# Side-chain swaps in a minibinder against an Alcanivorax cupin

The starting design is a 78-residue minibinder that lays four strands against a largely β-stranded face of its target, a Cupin 2 conserved barrel domain-containing protein from Alcanivorax. All structures and binding effects described here are computed, and none is measured.

Target sequence: MALNVTGCSTASHAQHKSAHVTSPDQYRVLLENDQVLVLEMVLEPGESDRPHDHRDETVYFQKGGSLRITLPGGDAMDVTVPDGHVMWHKAWSHQVTNTGSEPVMAIIVEEKP

Starting binder: DEIISEILKKDKNYAVIVQARKEGDKIKVFFLIAFPEDKGRFVIYGFVYREGLTEKEFEELKKEFLKEFEELKKKLKQ

Here is the predicted structure of the unmutated complex.
């Protein structure tokens, strides 16, 4: 019987692509230990990061603004967040663009499994 | 996995971020103190992560952490 070679294309379960690896111009590591990865995000007006993966995350927006969040498959949402906004989201993948006229700055805390 | 508390103290020159979630009948929480250095980029001055807390333990930890934050803020006001 033929081996199911196409079953090995489970590359869709591929490696976690952290934001600071894919988008080092917008994300830097502030702290990392066995329990968490803490990132700083800065998106200048009009700036986009590249698609990346987050583990369960808490995001604090020191500087809010208008963002476009694009999901795998191309669906996008426009959101506006105020300064000081805190959100939590279960692990997901996305790409983010600053659609506003001010820098957006955030601290991201990702929880490790 | 319910968010049960998000507590934020914000000032021009610092942030305290608290996020707590229920995991079953226990609470998982982190507390983070960050100050911007020149040009508004952050430096982490404090981080606490705890799991398995009761509600009472969480409230006590939160109170202690915020007190420490206020003391740290005074020291950095020079």
């Amino acid at each position: 019987m033929a081996l199911n070679v196409t079953g090995c294309s489970t590359a869709s379960h591929a490696q976690h692509k952290s934001a600071h690896v894919t988008s080092p111009d917008q994300y830097r590591v502030l702290l990392e230990n066995d329990q968490v990865l803490v990132l700083e995000m800065v998106l200048e007006p009009g700036e986009s990061d590249r698609p990346h993966d987050h583990r369960d995350e808490t995001v604090y927006f020191q500087k809010g603004g208008s963002l476009r969040i694009t999901l795998p498959g191309g669906d996008a949402m426009d959101v506006t967040v105020p300064d000081g906004h805190v959100m939590w989201h279960k692990a997901w993948s996305h790409q983010v663009t600053n659609t506003g006229s001010e820098p957006v700055m955030a601290i991201i805390v990702e929880e490790k499994p | 996995d319910e968010i049960i508390s998000e507590i934020l103290k914000k000032d021009k020159n610092y942030a305290v971020i608290v996020q707590a979630r229920k995991e079953g009948d226990k609470i998982k929480v982190f507390f983070l103190i960050a100050f911007p250095e020149d040009k508004g980029r952050f430096v982490i001055y404090g981080f606490v992560y705890r799991e398995g807390l009761t509600e009472k333990e969480f409230e006590e930890l939160k109170k202690e952490f915020l007190k420490e934050f206020e003391e740290l803020k005074k020291k950095l006001k020079q």

In strands 1 and 2, the binder's Ile3, Ala15, Ile17 and Gln19 cover the target's Trp88, Tyr60, Ile107 and Thr58. The binder's Arg21 and Lys28 form salt bridges with target Glu111, while Phe30 and Leu32 in strand 3 meet target Thr58, Val109 and Ile107. In strand 4, Phe42 lies against target Glu40, Gln62 and Ile107, and Ile44, Phe47 and Tyr49 cover a mostly hydrophobic patch of target Leu30, Leu31, Gln35 and Val36.

Every swap is made in the binder. Each design is built on the parent sequence, meaning the best one so far, and compared with it.

## 1. E6M

With E6M, computed binding is essentially unchanged. Glu6, in strand 1, has no consistent contact with the target, and methionine only grazes target Val86, probably burying too little surface to matter. The swap is not kept.

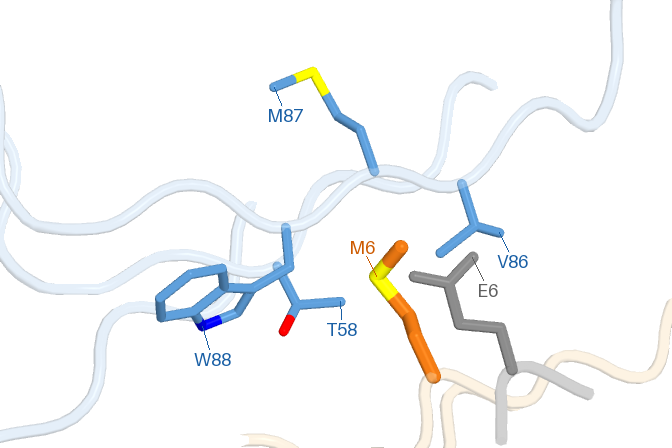
The E6M swap near target Thr58, Val86, Met87 and Trp88, with the old side chain in gray, the new one in orange and target residues in blue. Throughout, dashed lines are the polar contacts of just the one model drawn; the text goes by what most predictions agree on, which may be fewer bonds.

## 2. P36Y

The P36Y design is predicted to bind more tightly and becomes the parent sequence. Pro36, in strand 3, only brushes target Gln62, and tyrosine makes no lasting contact, so the benefit appears indirect. Proline restricts the backbone, and replacing it may let the strand settle differently.

The pose does shift. The binder's Gln19 now hydrogen-bonds to target Thr58, Phe30 moves from target Val109 to Glu111, and Phe31 reaches target Val36. Lys28 gives up its salt bridge with target Glu111.

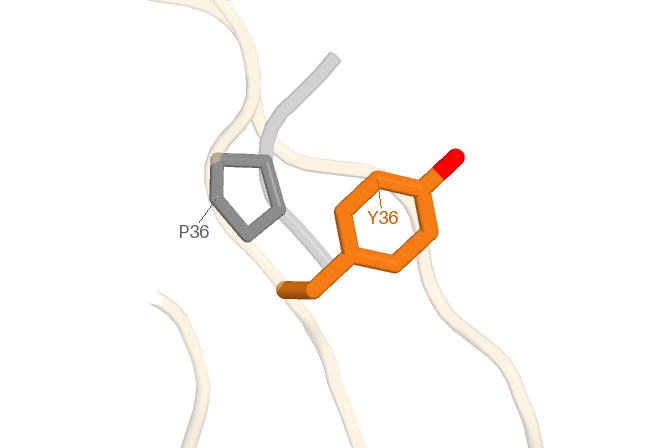
The P36Y swap, with the old binder overlaid on the new pose and no target residue near enough to draw.

## 3. I7V, I17T and R21F

Combining I7V, I17T and R21F sends computed binding sharply down. In the parent sequence, Ile7 in strand 1 and Ile17 in strand 2 both rest against target Tyr60, and Arg21 pairs with target Glu111. The swaps shrink both isoleucines and remove the positive charge. No reliable complex is predicted, and the three effects cannot be separated.

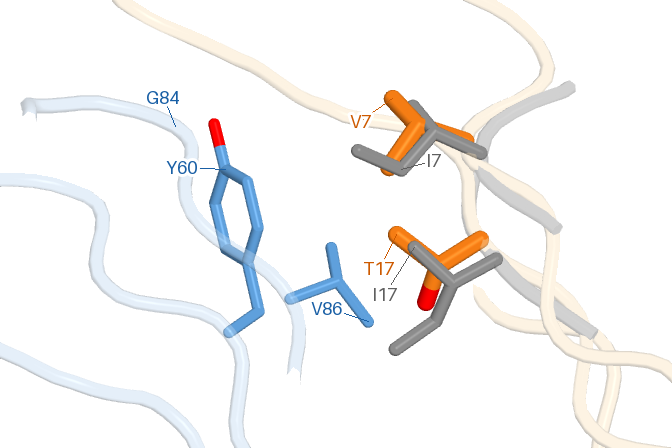
The I7V and I17T swaps beside target Tyr60, Gly84 and Val86.

## 4. F30S, R41Y and I44Q

This design, carrying F30S, R41Y and I44Q, scores below the parent sequence. Ser30 adds a hydrogen bond to target Glu111, and Tyr41 removes a positive charge close to target Arg28. Gln44, however, keeps only target Leu31 of the two leucines that Ile44 covers. The loss of hydrophobic surface at positions 30 and 44 may outweigh the polar gains.

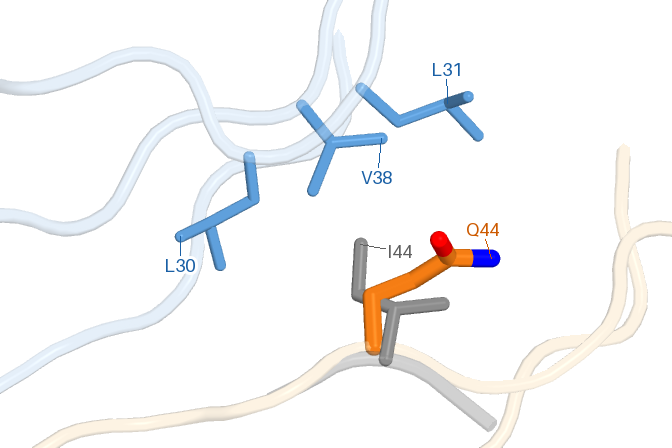
The I44Q swap beside target Leu30, Leu31 and Val38.

## 5. F42E

F42E is predicted to bind far more weakly. Phe42, in strand 4, spreads across target Glu40, Gln62, Met105, Ala106 and Ile107. Glutamate would put a negative charge next to target Glu40 and leave the hydrophobic residues poorly covered, which may be why no dependable binding arrangement emerges.

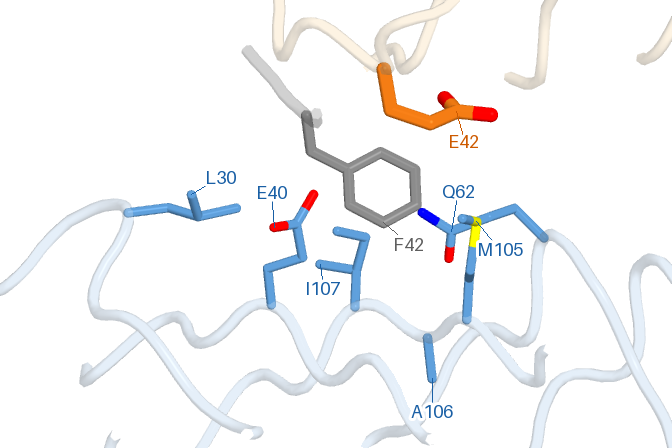
The F42E swap among target Leu30, Glu40, Gln62, Met105, Ala106 and Ile107.

## 6. I17Y

The I17Y swap underperforms severely in silico. Ile17 sits against target Tyr60, and with tyrosine in its place the complex cannot be modelled with confidence. A large, rigid ring may not fit the space that isoleucine occupies.

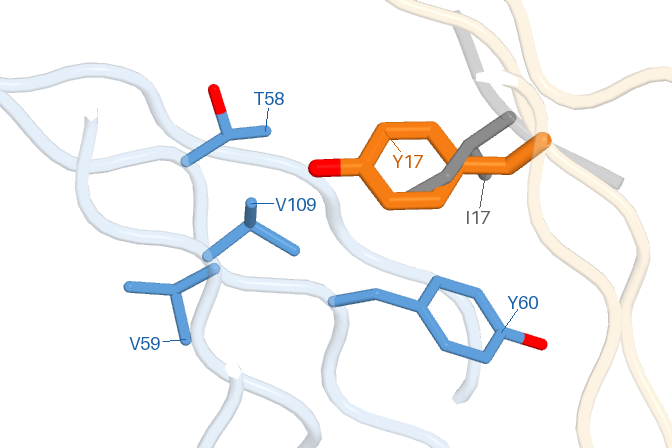
The I17Y swap near target Thr58, Val59, Tyr60 and Val109.

## 7. K10N, A34L and F42W

Together, K10N, A34L and F42W raise computed binding by a wide margin, and all three enter the parent sequence. In strand 1, Lys10 only skims target Tyr60, whereas Asn10 lies against it and forms a hydrogen bond. In strand 3, Leu34 reaches target Ile107, which the small alanine does not. Trp42 keeps an aromatic ring against target Glu40, Gln62 and Met105, though it gives up Ala106, Ile107 and a backbone hydrogen bond to Glu40.

The pose shifts again, bringing the binder's Ser5 into a hydrogen bond with target Thr58 and Ile17 onto target Ile107. The gain cannot be assigned to any one swap.

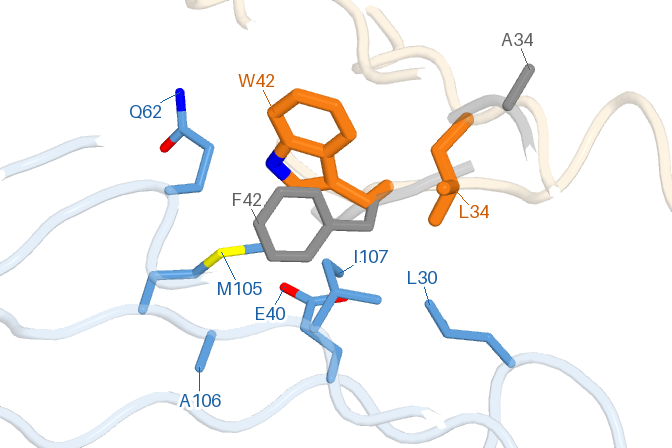
The F42W and A34L swaps with target Leu30, Glu40, Gln62, Met105, Ala106 and Ile107.

## 8. I3V, L32V and W42R

With I3V, L32V and W42R, the design scores far below the parent sequence. The shorter valines lose their partners: target Trp88 at position 3, and target Val38 and Val109 at position 32. Arg42 forms a salt bridge with target Glu40 and a hydrogen bond to Gln62, but leaves Met105. These polar contacts apparently cannot make up for the lost hydrophobic packing.

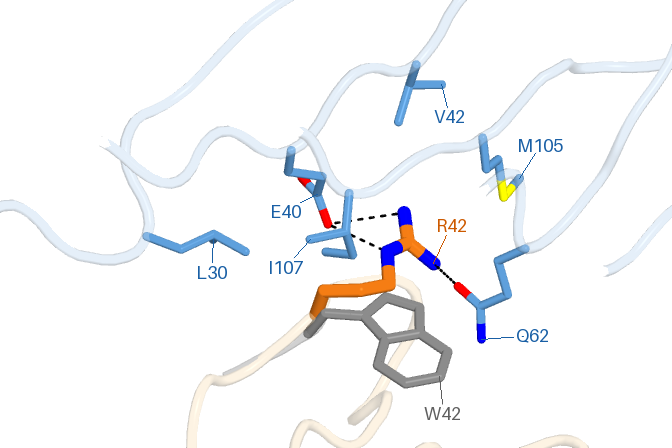
The W42R swap among target Leu30, Glu40, Val42, Gln62, Met105 and Ile107.

## 9. F30T

Computed binding goes down with F30T. In the parent sequence, Phe30 spans target Gln35, Val36 and Glu111, while threonine reaches only Glu111. The binder's Ile17 also slips off target Ile107, and Leu32 off target Val38, suggesting that the ring helps to seat its neighbours.

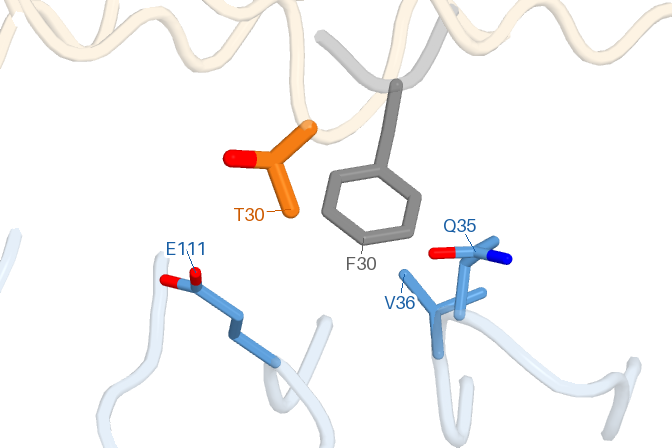
The F30T swap beside target Gln35, Val36 and Glu111.

## 10. F30I

The F30I design is predicted to bind much more weakly. Like threonine, isoleucine retains only target Glu111, and the binder's Ser5 loses its hydrogen bond to target Thr58. Hydrophobicity alone seems insufficient here without the reach of the ring. The contacts do not clearly explain why isoleucine costs more than threonine.

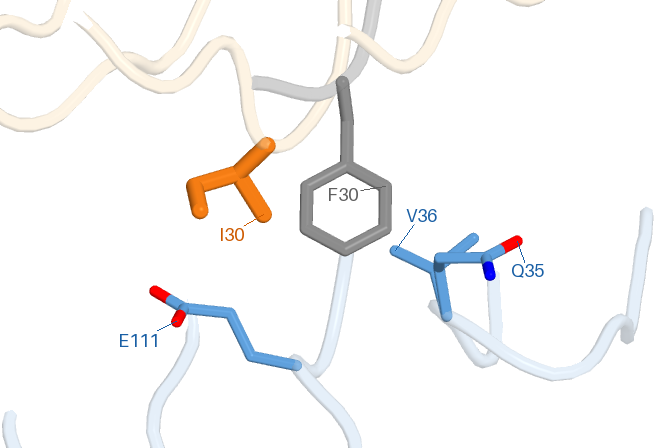
The F30I swap beside target Gln35, Val36 and Glu111.

## 11. I7Y

I7Y underperforms heavily in silico. Ile7 leans on target Tyr60, but tyrosine finds no stable partner, and the binder's Asn10 loses its hydrogen bond to that same target residue. The bulkier side chain may disturb how strand 1 sits around Tyr60.

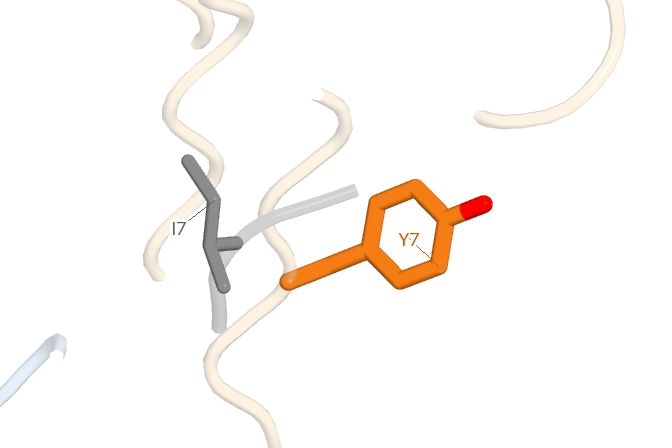
The I7Y swap, with the old binder superposed on the new pose and no target residue within drawing range.

## 12. I7A, F30L and E68K

The combination of I7A, F30L and E68K scores well below the parent sequence. Ala7 leaves target Tyr60 and only just reaches Gly84 and Val86. Leu30, like the other replacements for Phe30, misses target Gln35 and Val36. Position 68, in the binder's helix, makes no regular target contact with either charge, so the two interface swaps are the likelier causes.

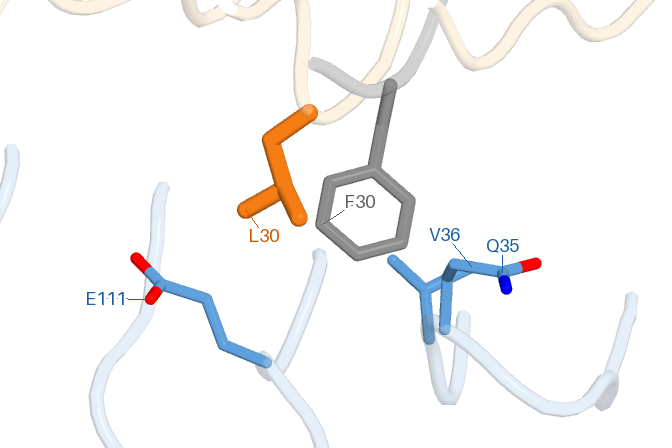
The F30L swap next to target Gln35, Val36 and Glu111.

## 13. I7F, A15T and L32A

Computed binding falls steeply with I7F, A15T and L32A. The first two enlarge side chains that touch target Tyr60, and the third trims the leucine covering target Val38 and Val109. Crowding at one site and a gap at the other are both plausible, but the modelled complex is too uncertain to show either.

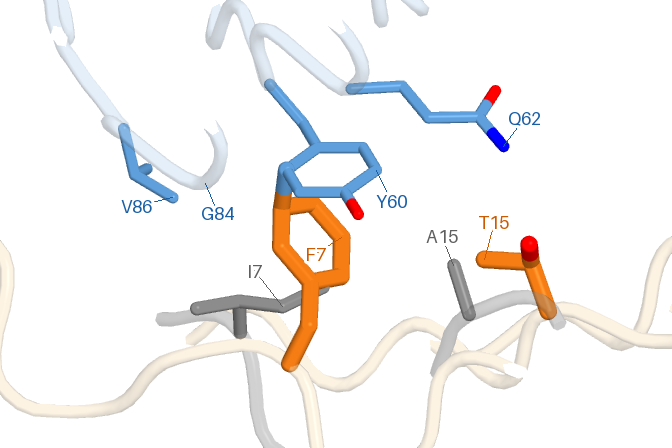
The I7F and A15T swaps near target Tyr60, Gln62, Gly84 and Val86.

## 14. Q19N

Q19N is predicted to bind far more weakly. Gln19, in strand 2, hydrogen-bonds to target Thr58, including its backbone, and to Glu111. Asparagine keeps a bond to Thr58 but loses the backbone and Glu111 links, probably because it is one methylene shorter. The salt bridge from the binder's Arg21 to target Asp56 also disappears.

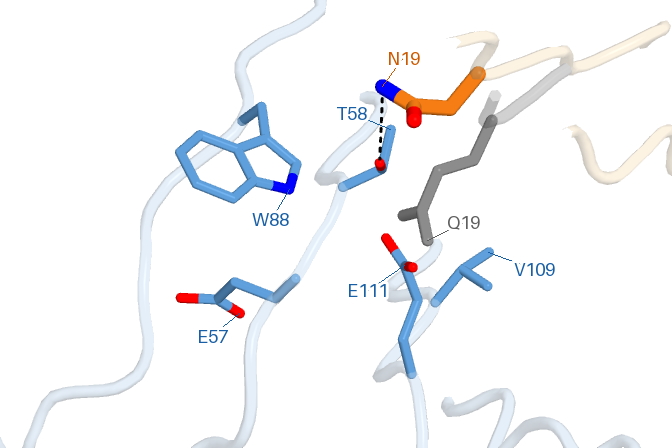
The Q19N swap among target Glu57, Thr58, Trp88, Val109 and Glu111.

## 15. I3M

The I3M design underperforms by a large margin in silico. Methionine rests against target Trp88 just as isoleucine does, although the binder's Gln19 loses its hydrogen bond to the backbone of target Thr58. A branched side chain may hold strand 1 more firmly, but the contacts do little to explain so large a drop.

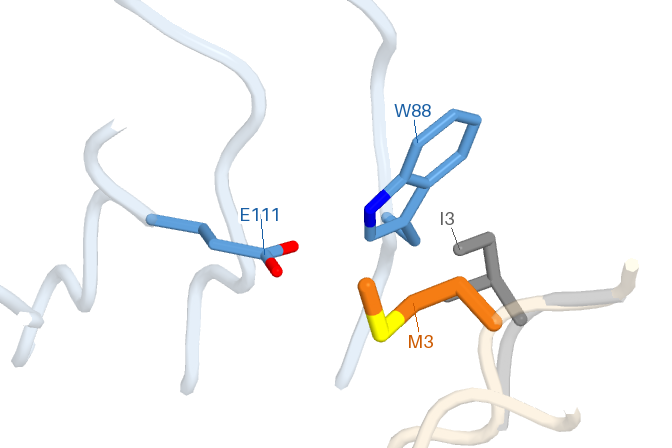
The I3M swap near target Trp88 and Glu111.

## 16. I3V, N10K and W42F

With I3V, N10K and W42F, computed binding goes down markedly. Val3 again falls short of target Trp88, and Lys10 gives up the hydrogen bond to target Tyr60. Phe42 regains target Ala106, Ile107 and backbone hydrogen bonding, but this does not offset the losses. Because I3V accompanies the two reversions, their own cost remains unknown.

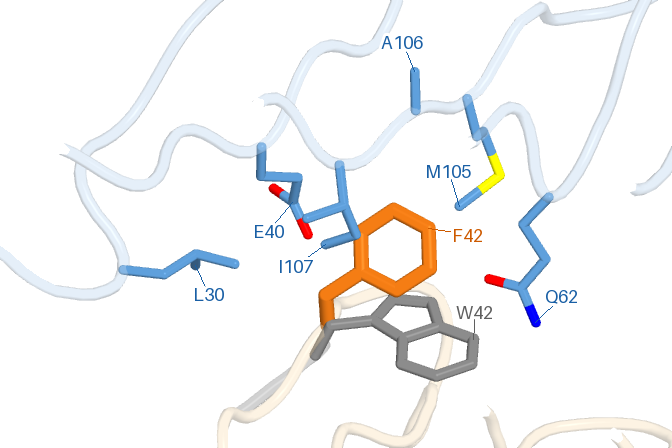
The W42F swap with target Leu30, Glu40, Gln62, Met105, Ala106 and Ile107.

## 17. A15N

A15N scores far below the parent sequence. Ala15, in strand 2, lies against target Tyr60, and asparagine keeps that contact while adding a hydrogen bond. However, the binder's Asn10 no longer rests on that ring, and Ser5 leaves target Thr58. The larger side chain may displace its neighbours at a cost greater than the new bond repays.

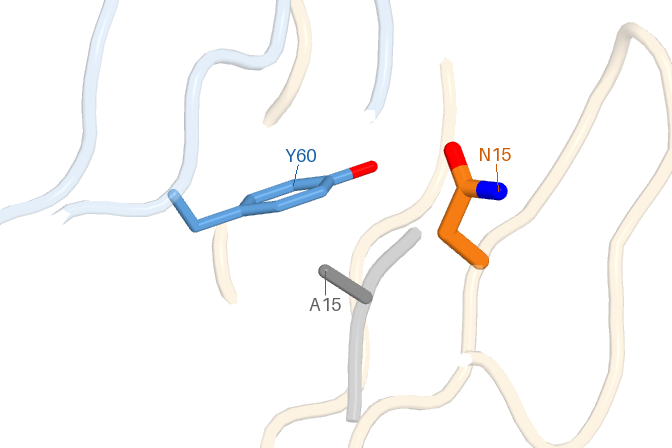
The A15N swap beside target Tyr60.

## 18. R21K, F30I and I44V

The design with R21K, F30I and I44V is predicted to bind much more weakly. Arg21 forms salt bridges with target Asp56 and Glu111, whereas lysine, despite its equal charge, only grazes Glu111. Ile30 again misses target Gln35 and Val36, and Val44 keeps target Leu30 and Leu31 but loses Val38. F30I is very costly alone, so the share of the other two swaps is unclear.

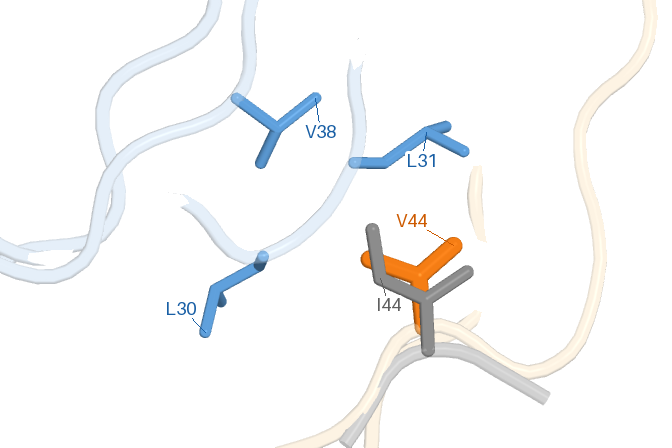
The I44V swap next to target Leu30, Leu31 and Val38.

## 19. D11N, R21Y and I44M

D11N, R21Y and I44M together underperform badly in silico. Asp11, in strand 1, has a backbone hydrogen bond with target Gln62, which asparagine could in principle keep. Tyr21 cannot form salt bridges with target Asp56 and Glu111, and Met44 puts a flexible chain where isoleucine covers target Leu30, Leu31 and Val38. No trustworthy complex is predicted, leaving the cause unresolved.

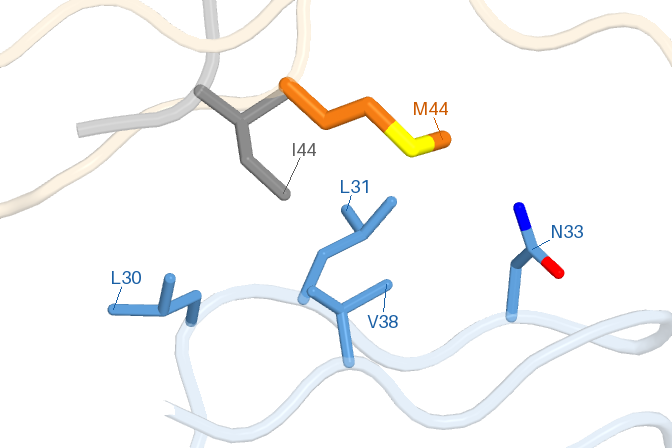
The I44M swap near target Leu30, Leu31, Asn33 and Val38.

## The best design

Design 7 is the best overall, carrying P36Y, K10N, A34L and F42W. It is predicted to bind far more tightly than the starting design, with a confidently modelled interface.

Final binder: DEIISEILKNDKNYAVIVQARKEGDKIKVFFLILFYEDKGRWVIYGFVYREGLTEKEFEELKKEFLKEFEELKKKLKQ

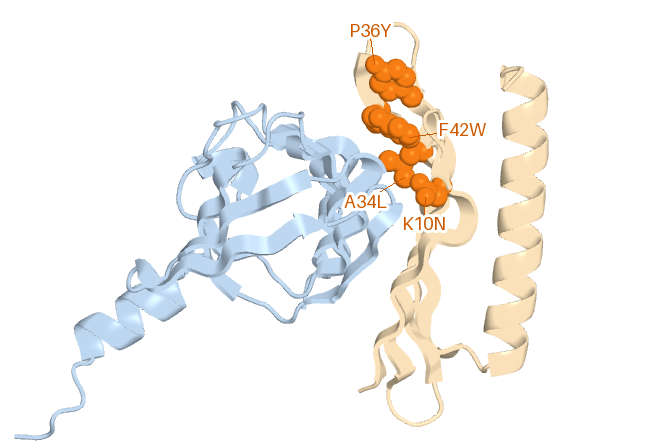
The whole final complex, with the target in pale blue, the binder in pale orange and the side chains that differ from the start as orange spheres.

## What this target wants from a binder

The predictions favor close-fitting side chains around target Tyr60: isoleucine at binder positions 7 and 17 and alanine at 15, with asparagine at 10 supplying a hydrogen bond. They also favor Ile3 against target Trp88 and the full length of Gln19 to link target Thr58 and Glu111. Arg21 suits the acidic target pair Asp56 and Glu111, although it is never swapped alone.

In strands 3 and 4, the predictions favor phenylalanine at 30 and a large aromatic at 42, beside target Glu40, Gln62 and Met105. Leu32, Leu34 and Ile44 cover the target's aliphatic residues, though the evidence for them comes only from combined swaps. Tyrosine at 36 is preferred to proline, apparently through its effect on the pose.

The changes to avoid, by these predictions, are added bulk at binder positions 7, 15 and 17, a negative charge at 42, and shorter side chains at 19 and 30. New hydrogen bonds or salt bridges do not rescue the designs that give up hydrophobic packing.